Reshaping a nanobody against a predicted peroxiredoxin

The target, a predicted peroxiredoxin from Hyphomicrobiales, possibly one domain of it: MHFAISATYGPTDPTRAMLPFIFATSAVQSGDSVTLMLFADAVFTAIEGVGAKLVPVGPPNRYEEIAAHPNVTLMVCKPCVEARGLAASALDKRVKLAGMNEFHAAAKQPDSRVVNF

The starting nanobody, with both chains numbered sequentially: QVQLVESGGGLVQAGGSLRLSCAASGSIDEIIRMGWYRQAPGKERELVAAIAEDGDGAYYADSVKGRFTISRDNAKNTVYLQMNSLKPEDTAVYYCAALLENEIGAYWGQGTQVTVSS

Co-folded model of the target and the binder:
Amino acid sequence: MHFAISATYGPTDPTRAMLPFIFATSAVQSGDSVTLMLFADAVFTAIEGVGAKLVPVGPPNRYEEIAAHPNVTLMVCKPCVEARGLAASALDKRVKLAGMNEFHAAAKQPDSRVVNF
Amino acid sequence: QVQLVESGGGLVQAGGSLRLSCAASGSIDEIIRMGWYRQAPGKERELVAAIAEDGDGAYYADSVKGRFTISRDNAKNTVYLQMNSLKPEDTAVYYCAALLENEIGAYWGQGTQVTVSS
């Protein structure tokens, strides 16, 4: 099964920012594949060095595990990055700059489920 | 399309070492990450180690840190897992996986059995 996960919360709400990564961890541990798209302020989590340093209240930080995972495609919304003045070079090298078309394609797969955070 | 072939599994006594290999062929220029997973009977599949295409930084599960080393030989398109100080708890089928830039989900090898006797 594939999970297309959208995330909109950034580092100013570290617990909500981490929840999509917690869901992704459960999915890949069950043998599922994941597309995780960071929209809006969630793009800030993908700045080099930022995601790994979040301190959520309750859940562990799963950023590094998920960003390294061979069954996860970590996407960052390119228009969201541009609107916020972020250089692509400032982002984690493991992310894919993408847009709504790429997320829609992932969500459209026959065995896909969509989860929004 | 990518094909992955694992080798190097086998039976070893606790405290011993094995080196797993995963040879990649096909559309290898599109690979952005490779990793090793393991699955013991009755347990969920676990990411053991992963390495990016450019070799920039390796990820290790806490259970294997300091004992296992992932490496890549770009000339041979091969990823290795050096497993030292093996324990009976490391007994599992080990799978190689590769993520390609423009595809959803990983490509998987057939798996290689590692058995660590006490």

Every structure and binding verdict here comes from computation rather than experiment.

1. Problem: Is the Gly35Ser candidate predicted to be better, worse or tied? Solution: Worse. The change adds a small polar side chain in CDR1, but neither version settles into a reliable pose, so contacts cannot explain the drop. The starting design remains the running best.

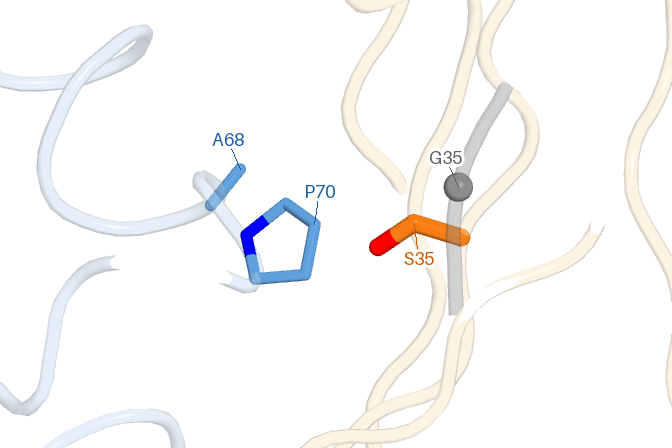
Gly35Ser near target Ala68 and Pro70, with the old side chain gray, the new one orange and target residues blue. Each close-up shows one of several predicted models, with close polar atoms joined by dashes; the text goes by what most predictions agree on, which may be fewer bonds.

2. Problem: With Gly35Trp/Ala106Asn, would the modelled binder hold the target more firmly? Solution: No, less firmly. Both side chains grow, in CDR1 and CDR3 respectively, yet there is still no convincing pose to interpret. Neither change is kept.

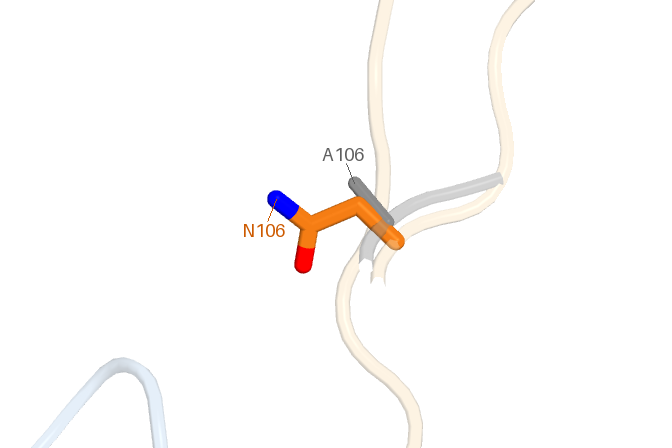
Ala106Asn, with the old binder laid onto the new pose and no target residue close enough to draw.

3. Problem: Does Leu99Lys/Ile104Leu bring a gain in predicted affinity? Solution: Yes, a large one, and a defined pose appears. In CDR3, Lys99 lies against target Pro70 and Thr73 and hydrogen-bonds to Thr73, while Leu104 rests on target His2, Ala106 and Gln109. Lysine's greasy stem and polar tip plausibly suit this mixed surface, though the two changes share the credit. This becomes the running best.

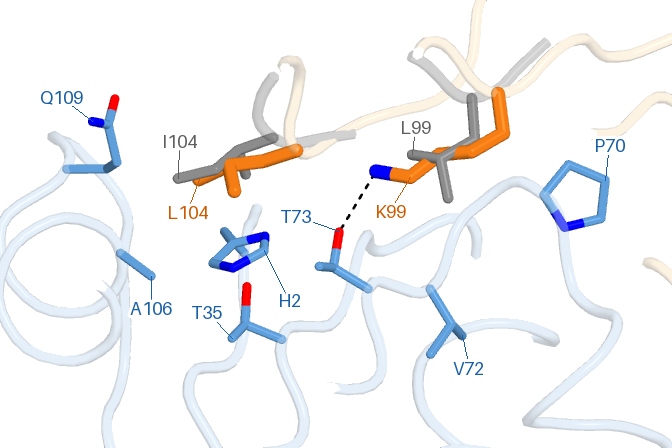
Leu99Lys and Ile104Leu among target His2, Pro70, Thr73, Ala106 and Gln109.

4. Problem: How does Arg33Phe/Gly105Ser/Ala106Pro compare with the running best in computed affinity? Solution: It falls far short, loses the pose and is dropped. Binder Arg33 had hydrogen-bonded to the backbone of target His69 and Val72, which phenylalanine's ring cannot do. Proline also lacks the amide hydrogen that binder Ala106 may use in its backbone bond to target Asn71. Either could matter, as could replacing the flexible Gly105.

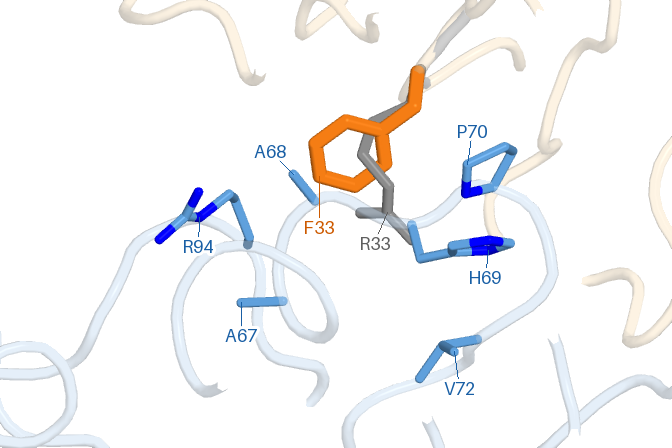
Arg33Phe beside target Ala68, His69 and Val72.

5. Problem: In what direction, if any, would Gly57Arg move predicted binding? Solution: Upward. Gly57, in CDR2, had no lasting contact, whereas arginine forms salt bridges with target Glu48, Glu64 and Asp92. It also lies against target Arg94, but the three acids apparently outweigh that like charge. Arg57 joins the running best.

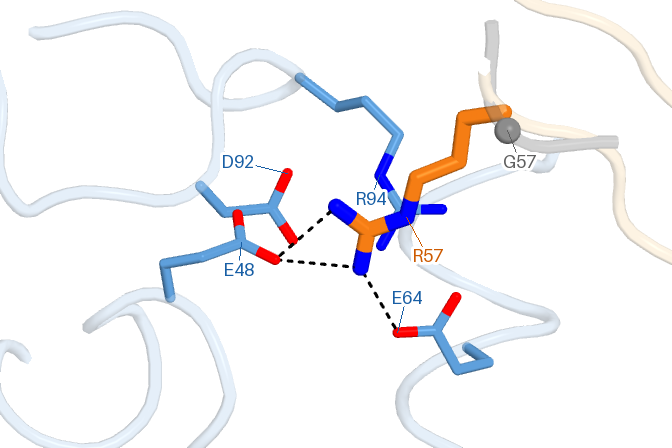
Gly57Arg with target Glu48, Glu64, Asp92 and Arg94.

6. Problem: Does Arg33Lys/Asp54Ala/Ala58Thr rate as better, worse or tied in the model? Solution: Better. Just before the change, binder Arg33 bonds only to the backbone of target Val72; Lys33 reaches that of Ala67, His69 and Val72, probably because its compact charged tip fits among the carbonyl oxygens. In CDR2, Ala54 touches target Lys93, where aspartate had no stable contact, and binder Ala52 now meets target Arg94. Thr58 makes no lasting contact. All three changes carry forward, their separate contributions unknown.

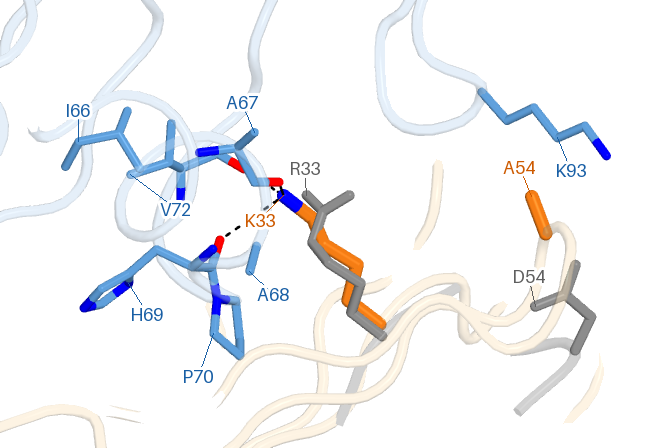
Arg33Lys and Asp54Ala with target Ala67, His69, Val72 and Lys93.

7. Problem: Would Ile28Val/Ala52Phe/Asn102Glu give a firmer predicted hold? Solution: No, a weaker one. Glu102 gains a salt bridge to target Lys96, Phe52 leans on target Arg94 as alanine did, and position 28 stays out of contact. However, binder Lys33 loses its packing on target Ala68, and binder Ala54 leaves target Lys93. The new salt bridge does not rescue the candidate, which is set aside.

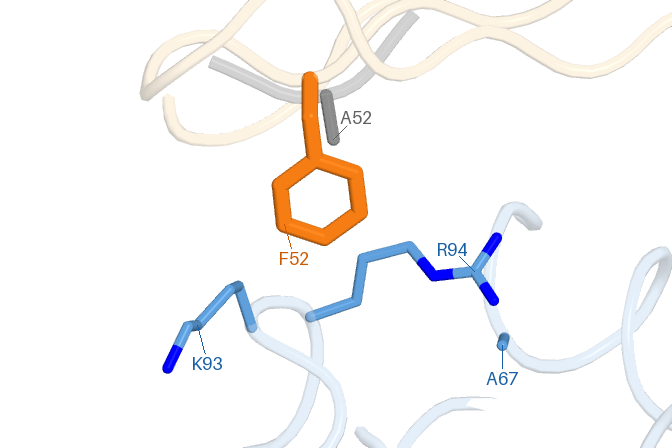
Ala52Phe near target Ala67, Lys93 and Arg94.

8. Problem: Is Tyr59Phe/Gly105Tyr/Ala106Tyr expected to raise affinity? Solution: No, it lowers it sharply, and no reliable pose remains. Binder Tyr59, which lay along target Glu64, Glu65 and Ala68, loses its hydroxyl. Two large rings also enter CDR3, where binder Ala106 sat against target Pro70 and Asn71. Crowding is a plausible cause, and none of the changes is kept.

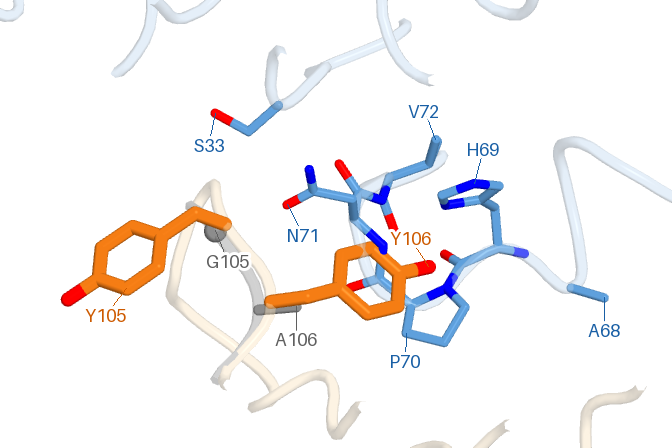
Gly105Tyr and Ala106Tyr laid onto the earlier pose, near target Ser33, Pro70 and Asn71.

9. Problem: How does Ala52Phe alone compare with the running best in predicted affinity? Solution: It falls short. The ring keeps the contact with target Arg94, and binder Lys33 picks up target Pro70, but binder Ala54 again parts from target Lys93. The extra bulk seems to nudge CDR2 out of place, so alanine stays.

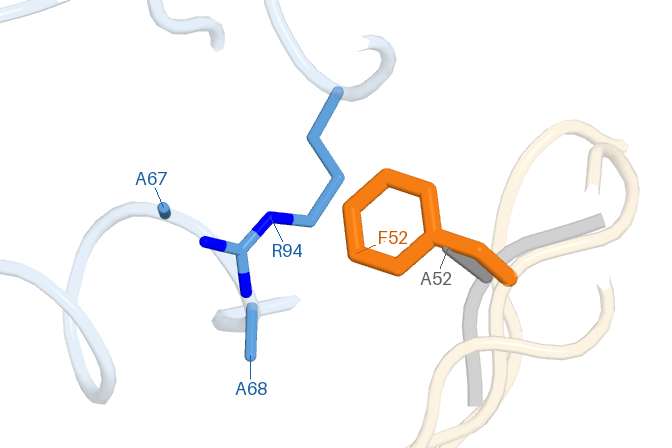
Ala52Phe beside target Ala67, Ala68 and Arg94.

10. Problem: Which way, if at all, would Gly35Ala/Ala54Thr/Leu104Asn shift computed binding? Solution: Steeply downward. Ala35 presses on target Pro70, which glycine only grazed, and Thr54 still meets target Lys93. But Asn104 keeps only target His2, giving up Ala106 and Gln109, as might happen with a polar group on a patch suited to leucine. Binder Lys33 and Ala106 also lose packing on target His69 and Asn71, respectively. The running best stands.

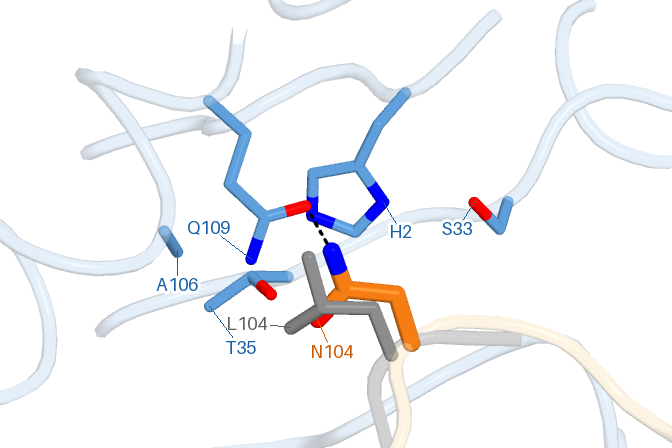
Leu104Asn with target His2, Ala106 and Gln109.

11. Problem: Is Asp29Ser/Ala52Phe modelled as better, worse or a tie? Solution: Worse, so it is dropped. Position 29, in CDR1, has no stable contact either way. Phe52 stays on target Arg94, while binder Lys33 trades target Ala68 for Pro70 and binder Ala54 loses target Lys93. That echoes Ala52Phe alone, making the ring the likely cause.

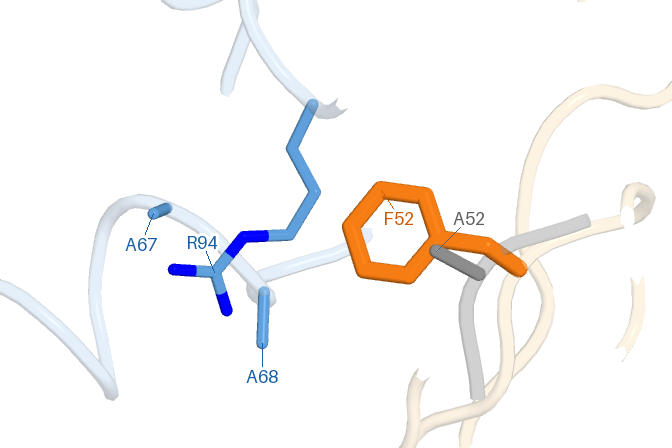
Ala52Phe next to target Ala67, Ala68 and Arg94.

12. Problem: With Leu104Trp/Gly105Tyr, would the predicted grip be firmer? Solution: No, looser. Trp104 keeps leucine's partners, adds target Ala105 and hydrogen-bonds to target Gln109. Where glycine only brushed the surface, Tyr105 rests on target His2 and Ser33 and bonds to Asp111. These richer contacts do not explain the decline, and Leu104 and Gly105 stay.

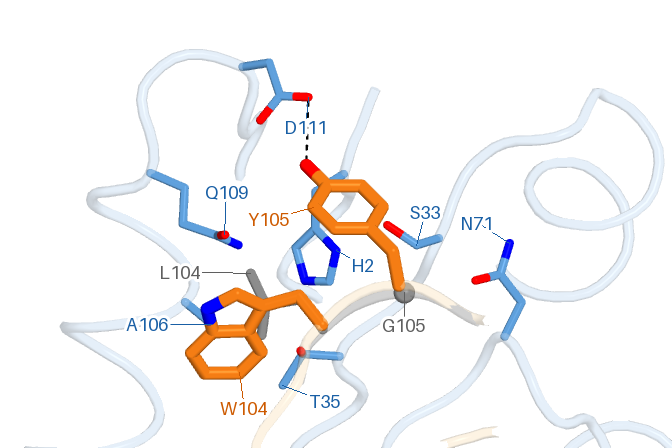
Leu104Trp and Gly105Tyr with target His2, Ser33, Gln109 and Asp111.

13. Problem: Does Gly35Asp/Ala54Gly/Tyr59Phe improve computed affinity? Solution: No, affinity drops heavily and the pose becomes uncertain. Aspartate brings a charge near the nonpolar ring of target Pro70, glycine removes the methyl that touched target Lys93, and binder Tyr59 again loses its hydroxyl. Any of these might contribute, and all are discarded.

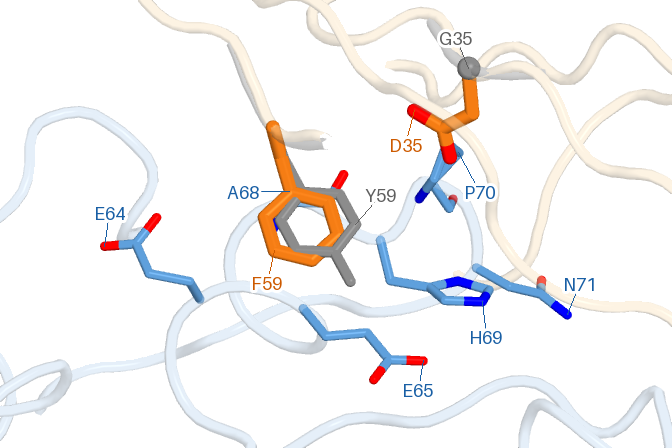
Gly35Asp and Tyr59Phe laid onto the earlier pose, near target Glu64, Glu65, Ala68 and Pro70.

14. Problem: How does Tyr59Phe/Glu101Leu/Ala106Arg measure up to the running best in predicted affinity? Solution: It trails badly, with no dependable pose, and is rejected. Binder Glu101 only skimmed target Lys96, so suspicion falls more on Phe59 and on the long arginine replacing alanine beside target Pro70 and Asn71. This candidate cannot separate them.

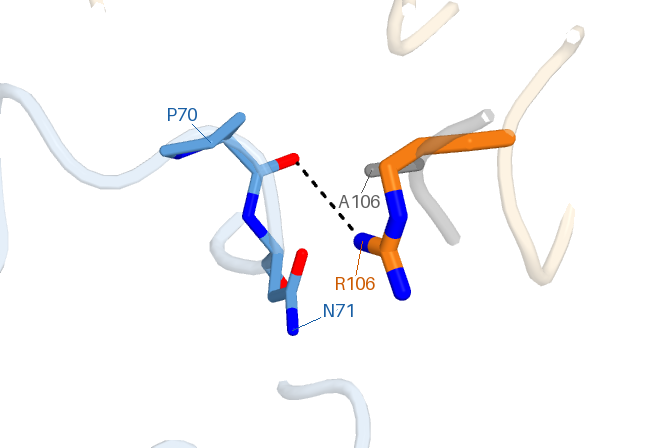
Ala106Arg beside target Pro70 and Asn71.

15. Problem: In what direction, if any, would Lys33Ile/Leu104Gln take modelled binding? Solution: Far downward, and the pose is lost. Isoleucine cannot make lysine's hydrogen bonds to the backbone of target Ala67, His69 and Val72, while glutamine makes position 104 polar. Two anchors are probably weakened at once, and neither change is kept.

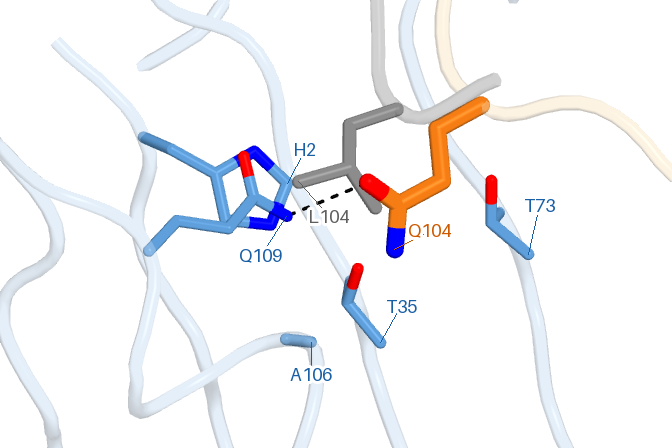
Leu104Gln near target His2, Ala106 and Gln109.

16. Problem: Is Ala50Glu/Ala52Leu/Ala54Ser predicted to be better, worse or tied? Solution: Much worse, with no trustworthy pose. These CDR2 alanines sat against target Ala68, Arg94 and Lys93, respectively. Larger side chains may not fit so close a face, and Glu50 adds charge near an acidic helix. The alanines remain.

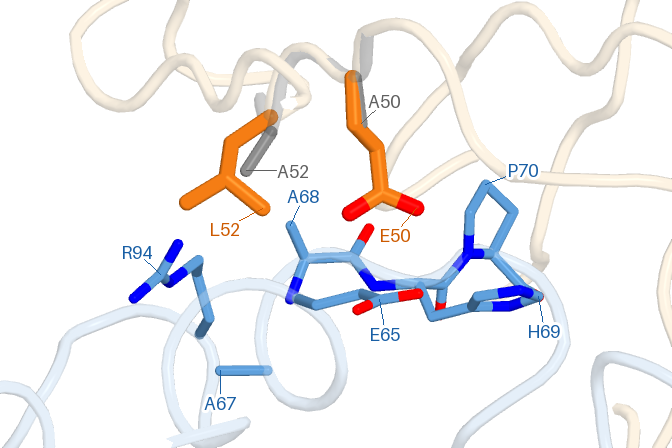
Ala50Glu and Ala52Leu laid onto the earlier pose, near target Glu65, Ala68 and Arg94.

17. Problem: Would Asp29Ser/Met34Val/Glu103Ala be expected to hold the target more firmly? Solution: No, about as firmly as before. Position 29 remains out of contact, while binder positions 34 and 103 still only graze target Pro70 and Thr73. These peripheral sites seem tolerant, and the running best is unchanged.

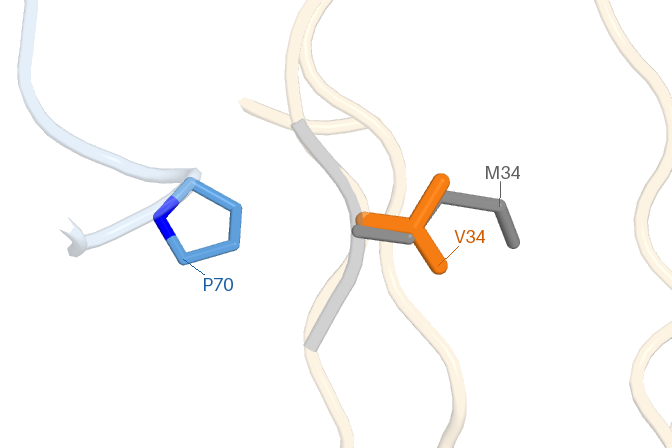
Met34Val near target Pro70.

18. Problem: Does Lys99Glu/Glu101Tyr yield a gain in predicted affinity? Solution: No, a large loss. Glu99 still touches target Pro70 and hydrogen-bonds to Thr73, but no longer packs against that threonine, and binder Leu104 leaves target His2. Tyr101 gains packing and a hydrogen bond at target Lys96, plus a bond to the Leu97 backbone, and binder Ile32, Lys33 and Tyr37 add contacts. The shorter, oppositely charged residue at 99 may be responsible, though the contacts leave this unsettled. Both changes are dropped.

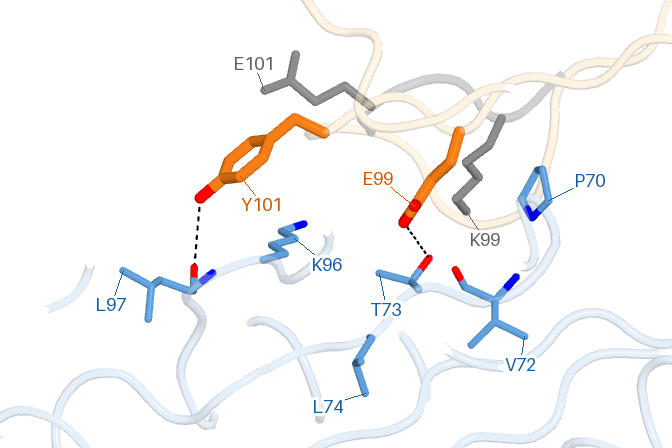
Lys99Glu and Glu101Tyr with target Pro70, Thr73, Lys96 and Leu97.

The overall best is candidate 6, which carries Arg33Lys/Asp54Ala/Gly57Arg/Ala58Thr/Leu99Lys/Ile104Leu. It has a confidently modelled interface and is predicted to bind far better than the start.

Its sequence: QVQLVESGGGLVQAGGSLRLSCAASGSIDEIIKMGWYRQAPGKERELVAAIAEAGDRTYYADSVKGRFTISRDNAKNTVYLQMNSLKPEDTAVYYCAAKLENELGAYWGQGTQVTVSS

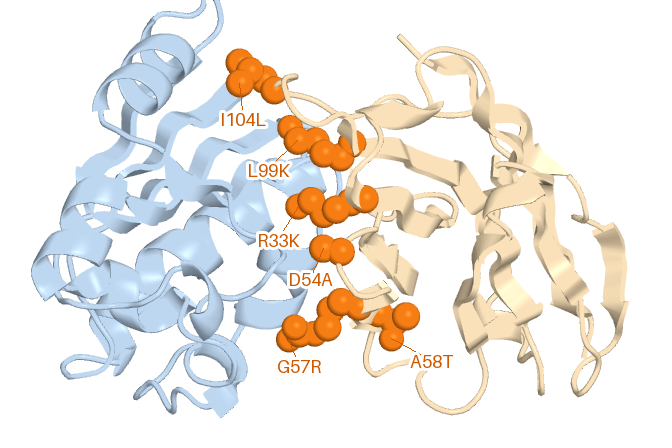
The whole final complex, target pale blue and binder pale orange, with side chains that differ from the start as orange spheres.

The predictions favor a binder that wraps the target's Glu64 to Thr73 stretch. Lysine at binder position 33 bonds to its backbone, lysine at 99 engages Pro70 and Thr73, and framework Tyr37 and Leu47 cradle His69. On the flanks, they favor arginine at 57 for target Glu48 and Glu64, and a moderately sized hydrophobe, leucine, at 104 for target His2, Ala106 and Gln109.

They also favor keeping binder Tyr59, alanines at 50, 52, 54 and 106, and glycines at 35 and 105, although most of these were varied only alongside other changes. The clearest thing to avoid is a bulky ring at 52. Nonpolar residues at 33, polar ones at 104, an acid at 99 and larger ones at 106 also appear only in candidates predicted to bind less well, even when they add contacts.